The target is a CoA transferase from a Chloroflexota bacterium, possibly a single domain of the enzyme.

Target sequence: MTTDRGQETEHPGARRYACPDGAIRIAVESAEQWHSLAVCLGRPELAYEGSWQVARKAPADGPLAAVVASMFAEDTAQRWQARLEAHGVPCTVVA

Starting nanobody, numbered sequentially along the chain: QVQLVESGGGLVQPGRSLRLSCAASGYTISNSYVAWYRQAPGKQRELVASINSRGGTFYADSVKGRFTISRDNGKNTVYLQMNSLKPEDTAVYYCNVPRHDYWGQGTQVTVSS

Every structure and binding outcome described here is a computer prediction, not a measurement.

The first step changes the binder's tyrosine 33 to leucine and glycine 56 to phenylalanine. Tyr33, in CDR1, rests on the target's Val39 and Pro44, while Gly56, in CDR2, has no steady contact. The variant is expected to be a weaker binder. It has no reliably modelled position on the target, so contacts cannot explain the loss, and the starting nanobody remains the working design.

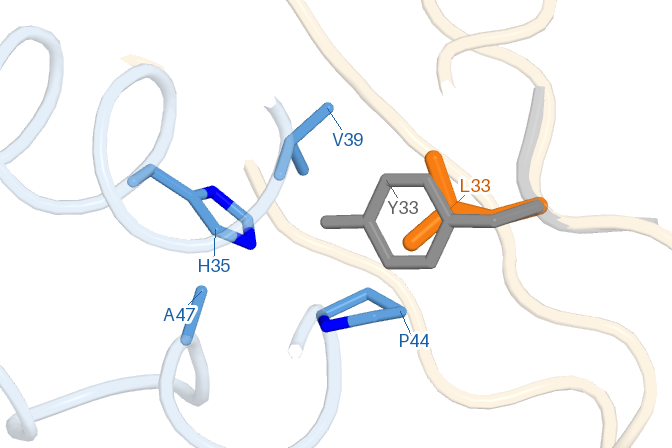
Tyrosine 33 to leucine, overlaid on the earlier pose near His35, Val39 and Pro44, with the old side chain gray, the new one orange and target residues blue. Here and below, any dashes link polar atoms that lie close in one sampled model; a bond that most other predictions lack is treated as absent in the text.

Next come tyrosine 33 to tryptophan, serine 50 to leucine and arginine 99 to glycine. Tyr33 covers the target's Val39 and Pro44, Ser50 in CDR2 has no regular partner, and Arg99 in CDR3 grazes the target's Arg83. The set is predicted to impair binding and is dropped. Added bulk could crowd the interface, but the pose is too uncertain to tell.

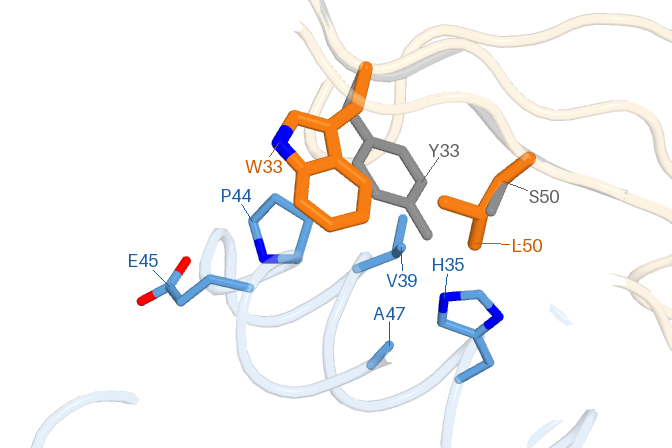
Tyrosine 33 to tryptophan and serine 50 to leucine, overlaid on the earlier pose near His35, Val39 and Pro44.

Tyrosine 33 to leucine is now paired with asparagine 52 to serine, at a CDR2 position without steady contact. Predicted binding is essentially unchanged, and the working design stands. Leu33 keeps the tyrosine's contacts with the target's Val39 and Pro44, Ser52 finds no partner, and the binder's Ser50 gains a hydrogen bond to the target's His35. This nonpolar patch apparently accepts an aliphatic side chain as well as a ring.

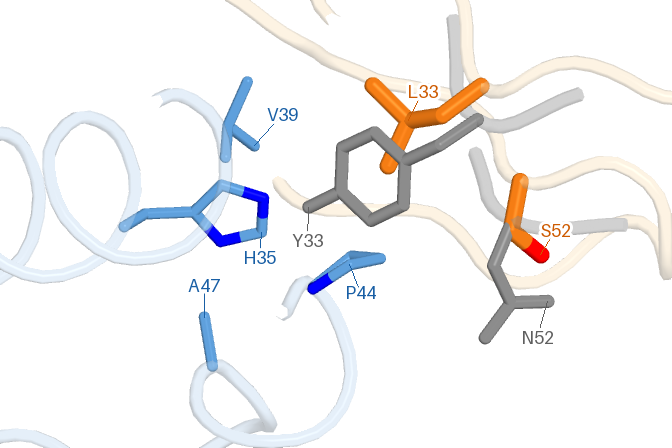
Tyrosine 33 to leucine and asparagine 52 to serine, with the target's His35, Val39 and Pro44.

The following step changes serine 50 to isoleucine and proline 98 to valine. Ser50 has no steady contact, but Pro98, in CDR3, lies against the target's Val39 and hydrogen-bonds to Arg83 through its backbone. The modelled interface deteriorates, and neither substitution is kept. No dependable pose emerges, although two β-branched side chains may be awkward to accommodate here.

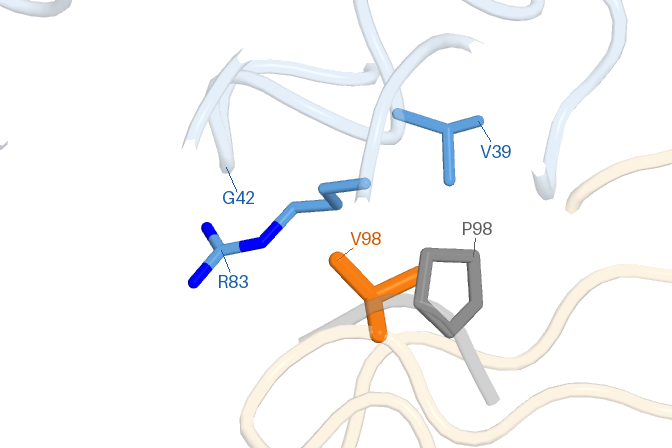
Proline 98 to valine, with the target's Val39, Gly42 and Arg83.

Tyrosine 33 to arginine, phenylalanine 58 to isoleucine and proline 98 to alanine alter three contacting residues together. Phe58, in CDR2, lies along the target's Ala31, Glu32 and His35, while the other two share Val39. The combination is expected to hurt and is discarded. The pose is unresolved; one possible cost is placing a charge against a nonpolar patch.

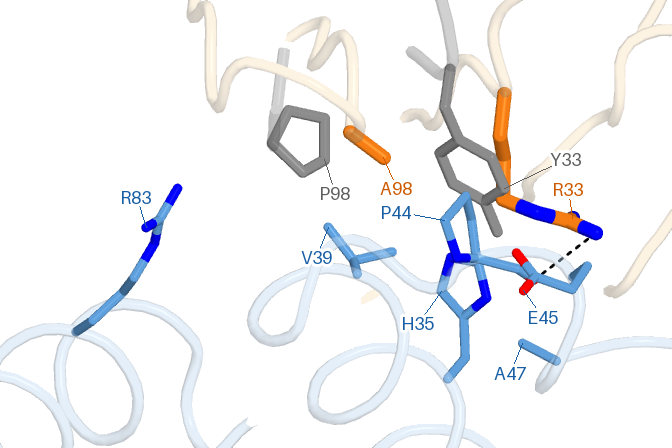
Tyrosine 33 to arginine and proline 98 to alanine, with the target's Val39, Pro44 and Arg83.

Phenylalanine 58 to isoleucine is then combined with asparagine 96 to glutamine and aspartate 101 to glutamate. In CDR3, Asn96 brushes the target's His87, and Asp101 brushes both Arg83 and His87. Predicted binding is reduced, so the working design stays. Losing the ring beside His35 or lengthening the polar side chains could be responsible, but there are no trustworthy contacts to distinguish them.

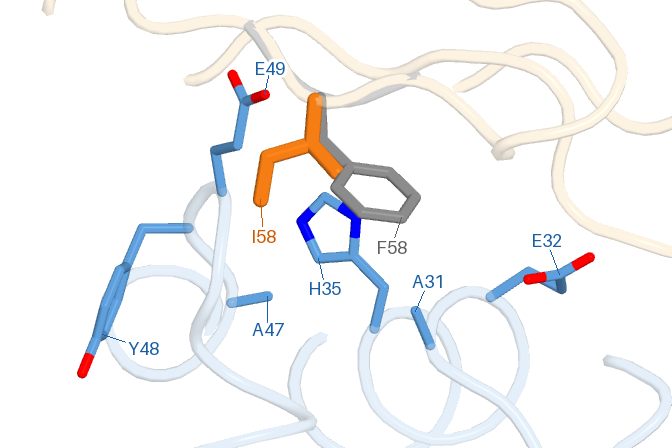
Phenylalanine 58 to isoleucine, overlaid on the earlier pose near Ala31, Glu32 and His35.

Another step makes tyrosine 33 to leucine, phenylalanine 58 to tyrosine and aspartate 101 to asparagine, at positions facing the target's Val39, His35 and Arg83, respectively. This variant is expected to be a weaker binder and is set aside. Its placement is unclear, though neutralizing Asp101 would remove a charge complementary to Arg83.

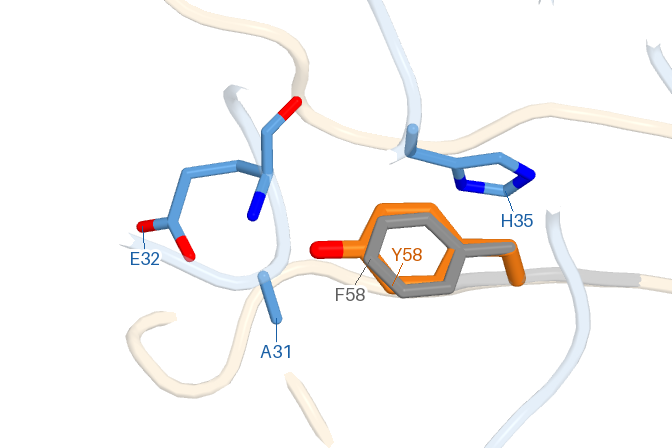
Phenylalanine 58 to tyrosine, overlaid on the earlier pose beside Ala31, Glu32 and His35.

Tyrosine 33 to proline, phenylalanine 58 to tyrosine and proline 98 to phenylalanine follow, replacing two residues that touch the target's Val39 and one that touches His35. The modelled interface deteriorates, and the set is dropped. Adding one proline and removing another may disturb both loops, but no reliable pose confirms this.

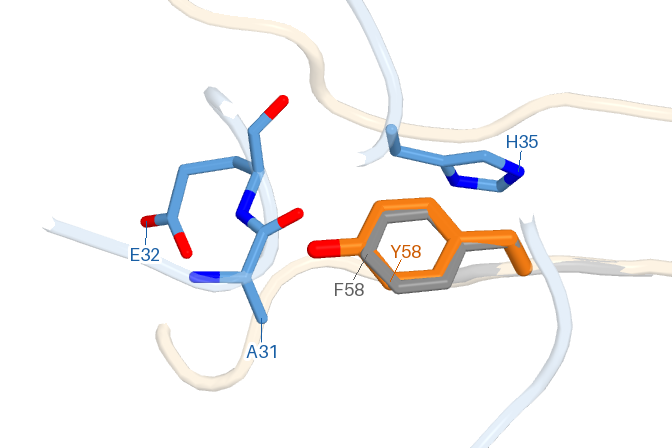
Phenylalanine 58 to tyrosine, superimposed on the earlier pose with the target's Ala31, Glu32 and His35.

The next step combines tyrosine 33 to leucine, glycine 56 to phenylalanine and phenylalanine 58 to tyrosine. Of the old residues, only Gly56 lacks steady target contact. These substitutions are predicted to impair binding and are not kept. The pose is again uncertain. Since Leu33 is tolerated alongside Ser52, suspicion falls more on the changes at 56 and 58.

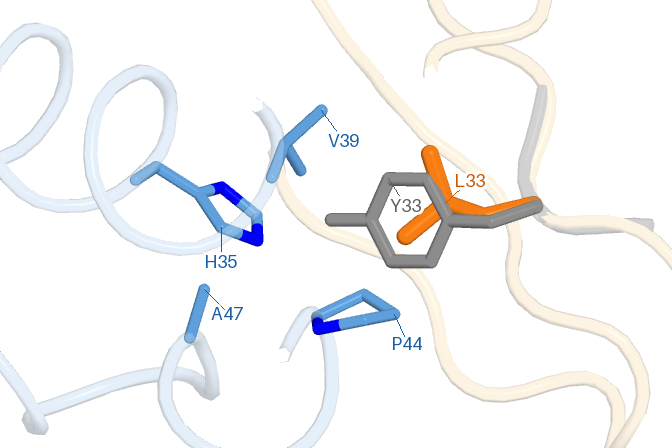
Tyrosine 33 to leucine, overlaid on the earlier pose near His35, Val39 and Pro44.

Tyrosine 33 to leucine now accompanies phenylalanine 58 to leucine and proline 98 to glycine. The old residues touch the target's Val39 and Pro44, its Ala31, Glu32 and His35, and its Val39 and Arg83, respectively. Predicted binding is greatly improved, and all three substitutions enter the working design.

Leu33 retains Val39 and Pro44, Leu58 meets His35 and Ala47, and Gly98 has no steady contact. In the binder's framework, Tyr37 and Leu47 both gain contact with Val39, and Leu47 also reaches Ser36. Smaller side chains may let this face settle more closely against the target's helix, though no single substitution can be credited.

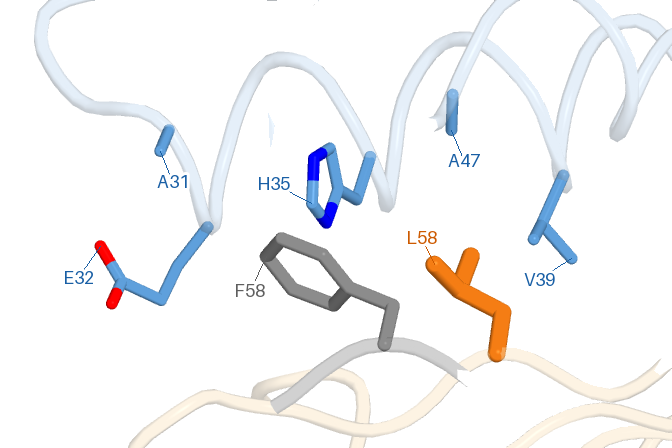
Phenylalanine 58 to leucine, with the target's Ala31, Glu32, His35 and Ala47.

On this background come glycine 56 to phenylalanine, leucine 58 to phenylalanine and histidine 100 to arginine. Only Leu58 has steady contacts, with the target's His35 and Ala47. The variant is expected to be a much weaker binder and is discarded. It yields no dependable pose. Every variant carrying Phe56 has lost ground, perhaps because the CDR2 turn needs glycine's backbone freedom.

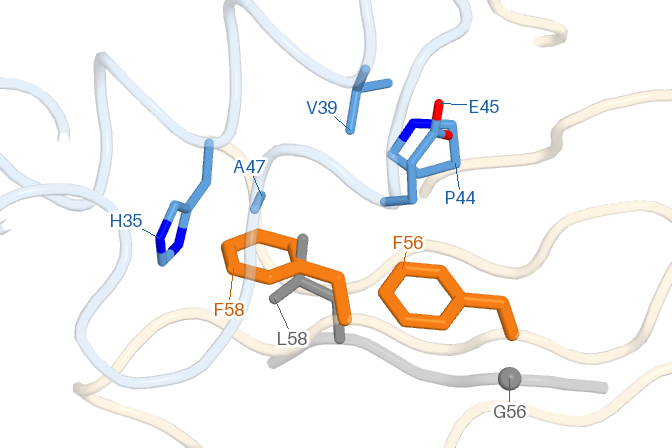
Leucine 58 to phenylalanine and glycine 56 to phenylalanine, with the target's His35, Pro44 and Ala47.

Alanine 35 to isoleucine and asparagine 96 to serine change two binder residues that lightly touch the target's Val39; Asn96 also skims His87. Predicted binding is sharply reduced, and both are dropped. Without a settled pose the cause is open, but there may be little room for isoleucine beside Val39.

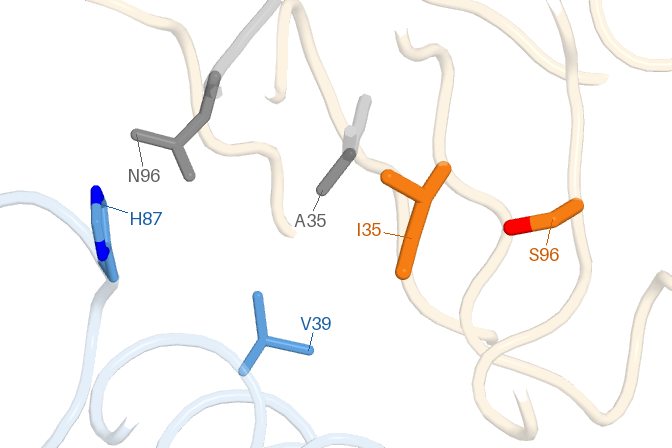
Alanine 35 to isoleucine and asparagine 96 to serine, with the target's Val39 and His87.

The next substitutions are leucine 33 to isoleucine, serine 50 to aspartate and arginine 99 to glutamate. Leu33 sits on the target's Val39 and Pro44, Ser50 grazes Val39, and Arg99 grazes Gly42, Met71 and Arg83. The modelled interface deteriorates badly, leaving the working design as it is. No clear pose results, though burying an aspartate near Val39 would plausibly be costly.

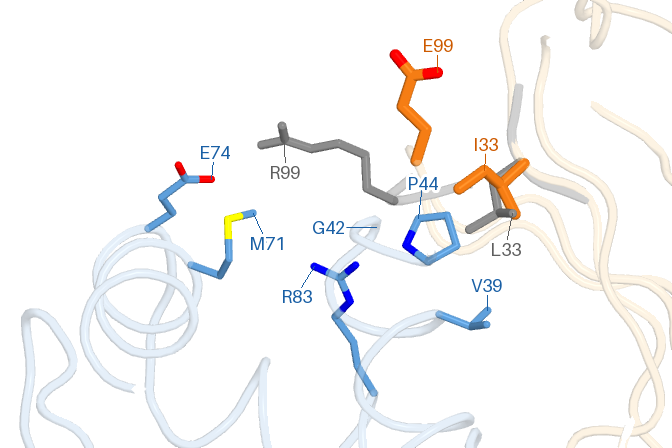
Leucine 33 to isoleucine and arginine 99 to glutamate, overlaid on the earlier pose near Val39, Pro44, Met71 and Arg83.

Alanine 35 to leucine, asparagine 52 to isoleucine and asparagine 96 to glycine alter light contacts with the target's Val39, Pro44 and His87. The set is expected to hurt considerably and is not retained. Its contacts cannot be assigned. As with Ile35 and Ser96, enlarging residue 35 coincides with removing Asn96, so the two effects remain entangled.

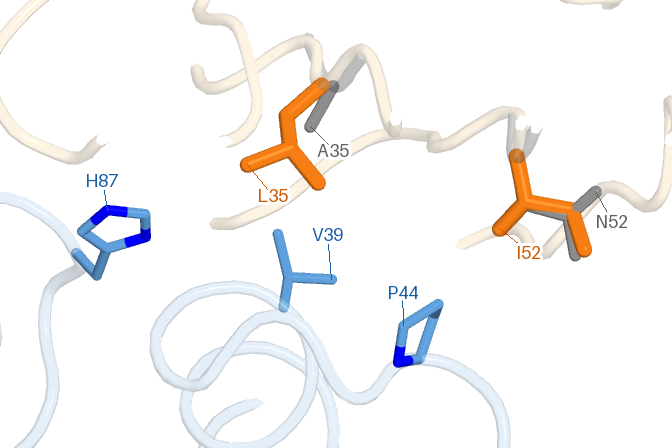
Asparagine 52 to isoleucine and alanine 35 to leucine, overlaid on the earlier pose near Val39, Pro44 and His87.

Leucine 33 to phenylalanine is tried with asparagine 52 to methionine. Both old residues meet the target's Pro44, Asn52 only faintly, and Leu33 also covers Val39. The pair is predicted to impair binding severely and is dropped. The pose is unreliable, but two enlarged side chains might compete for the space around Pro44.

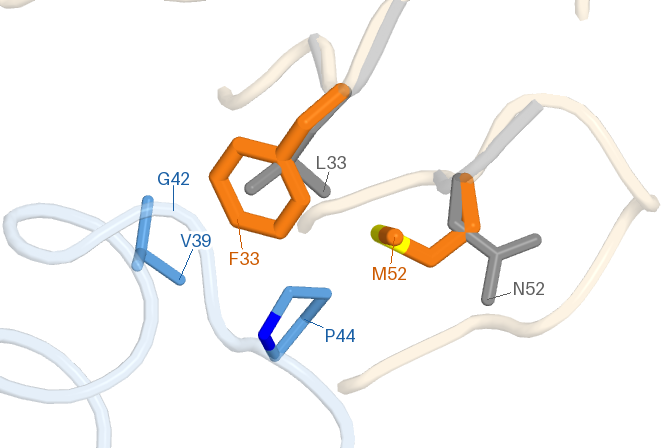
Leucine 33 to phenylalanine and asparagine 52 to methionine, overlaid on the earlier pose near Val39, Gly42 and Pro44.

A further step makes isoleucine 29 to leucine, serine 53 to proline and leucine 58 to tyrosine. Ile29 in CDR1 and Ser53 in CDR2 have no steady partners, while Leu58 touches the target's His35 and Ala47. Predicted binding is improved, and the three substitutions join the working design.

Tyr58 keeps His35 but not Ala47, and Leu29 and Pro53 make no steady contact. The binder's Gly98 gains a backbone hydrogen bond to Arg83, while Asp101 loses a hydrogen bond to His87. These exchanges do not clearly explain the gain, which may owe something to loop shape, with proline stiffening CDR2. Evidently Tyr58, present in several earlier losses, is acceptable in this setting.

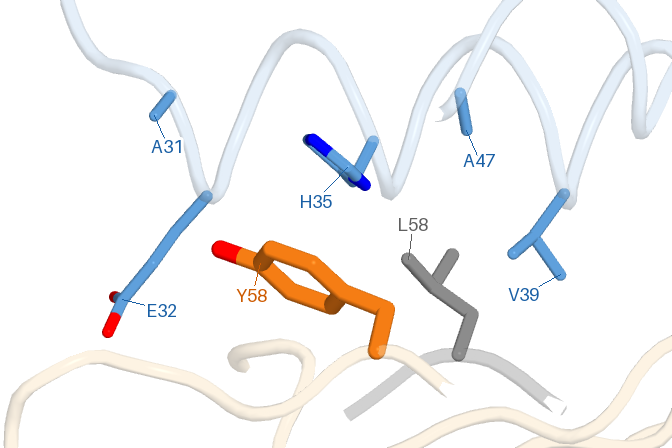
Leucine 58 to tyrosine, with the target's Glu32, His35 and Ala47.

Leucine 33 to alanine and tyrosine 58 to phenylalanine trim the residues lying on the target's Val39 and Pro44 and on its His35. This variant is expected to be a weaker binder and is set aside. Phe58 touches Glu32 as well as His35, but Ala33 reaches only Pro44, and the binder's Tyr37 and Leu47 also lose Val39. The likely cost is that this nonpolar side chain is left poorly covered.

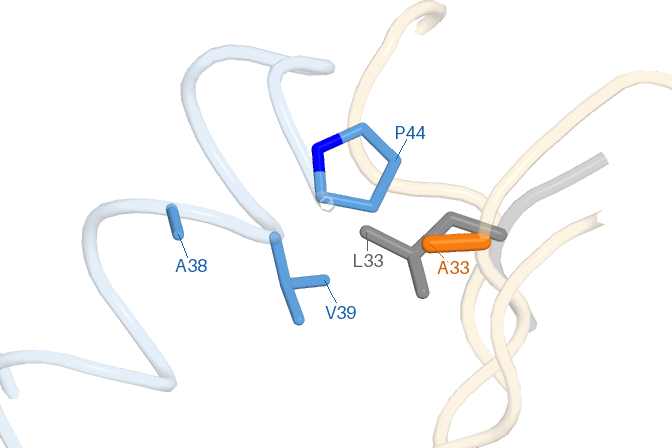
Leucine 33 to alanine, with the target's Ala38, Val39 and Pro44.

Glycine 98 to alanine comes with arginine 99 to lysine. The Gly98 backbone hydrogen-bonds to the target's Arg83, and Arg99 lies against Gly42 and Met71. The modelled interface deteriorates markedly, and neither substitution is kept. No firm pose shows why. Even a methyl group at 98 may restrict the loop, or lysine may fit less well than arginine's flat guanidinium group.

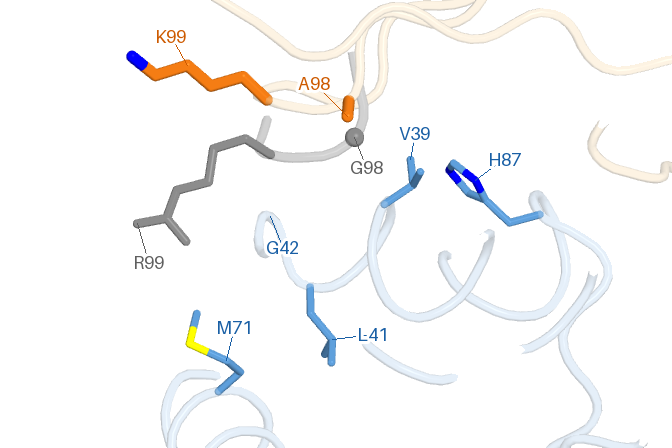
Arginine 99 to lysine and glycine 98 to alanine, with the target's Val39, Gly42 and Met71.

Leucine 33 to phenylalanine is now paired with tyrosine 58 to phenylalanine, again at the residues touching the target's Val39 and Pro44 and its His35. The pair is predicted to improve binding, and both are adopted. Phe33 spreads across Ala38, Val39, Gly42, Arg43 and Pro44, Phe58 meets Glu32 and His35, and the binder's Pro53 now touches Pro44.

Tyr37 and Leu47 lose Val39, just as in the Ala33 variant. Because those two variants differ only at position 33, phenylalanine is clearly favored over alanine there, probably because its ring covers the end of the helix and the adjoining loop. The earlier loss with Phe33 may therefore reflect Met52 or the different background.

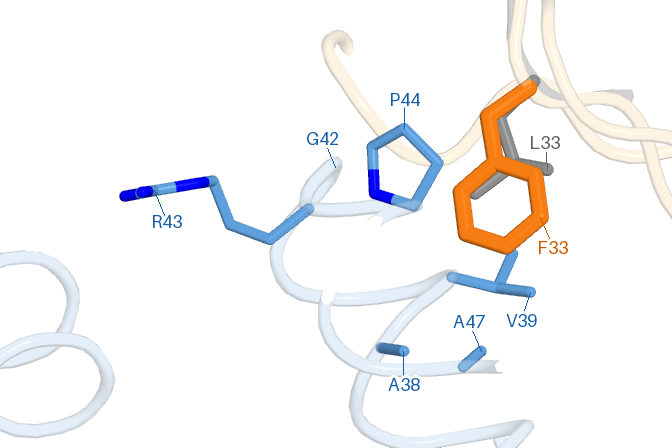
Leucine 33 to phenylalanine, with the target's Ala38, Val39, Gly42, Arg43 and Pro44.

This is the best design overall, with a confidently modelled interface and predicted binding far better than at the start. It differs from the starting nanobody by Leu29, Phe33, Pro53 and Gly98, position 58 having returned to phenylalanine.

Final sequence: QVQLVESGGGLVQPGRSLRLSCAASGYTLSNSFVAWYRQAPGKQRELVASINPRGGTFYADSVKGRFTISRDNGKNTVYLQMNSLKPEDTAVYYCNVGRHDYWGQGTQVTVSS

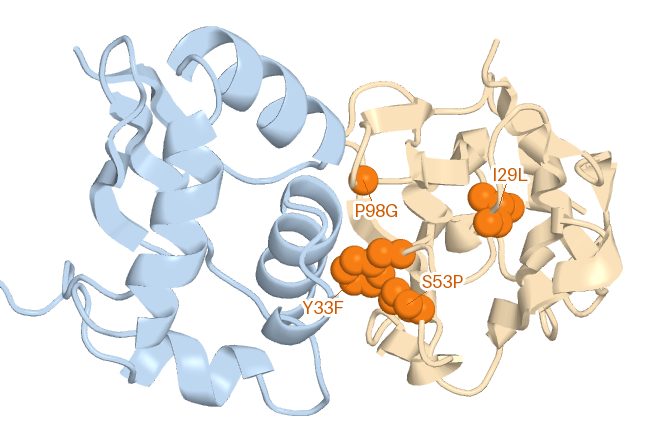
The final complex, with the target pale blue, the binder pale orange and side chains that differ from the start as orange spheres.

The predictions favor a binder that covers the target's Val39 and Pro44 with nonpolar side chains: phenylalanine at 33, supported by Ala35 and Pro53. Beside the target's His35, position 58 accepts leucine, tyrosine or phenylalanine, depending on the other substitutions. The framework carries much of the remaining interface, with Tyr37 hydrogen-bonding to the target's Ser36, Leu47 lying on His35 and Ser36, and Trp103 on Ala86 and His87.

Toward the target's Arg83 and His87, the favored CDR3 is polar and has glycine at 98. The Gly98 backbone hydrogen-bonds to Arg83, Asp101 forms a salt bridge with the same residue, and Asn96 hydrogen-bonds to His87.

The predictions argue against shrinking residue 33 to alanine. More tentatively, since these substitutions never appear alone, they disfavor bulk at 35, 50, 52 and 56, a charge near the target's Val39, and replacement of Asn96, Gly98, Arg99 or Asp101.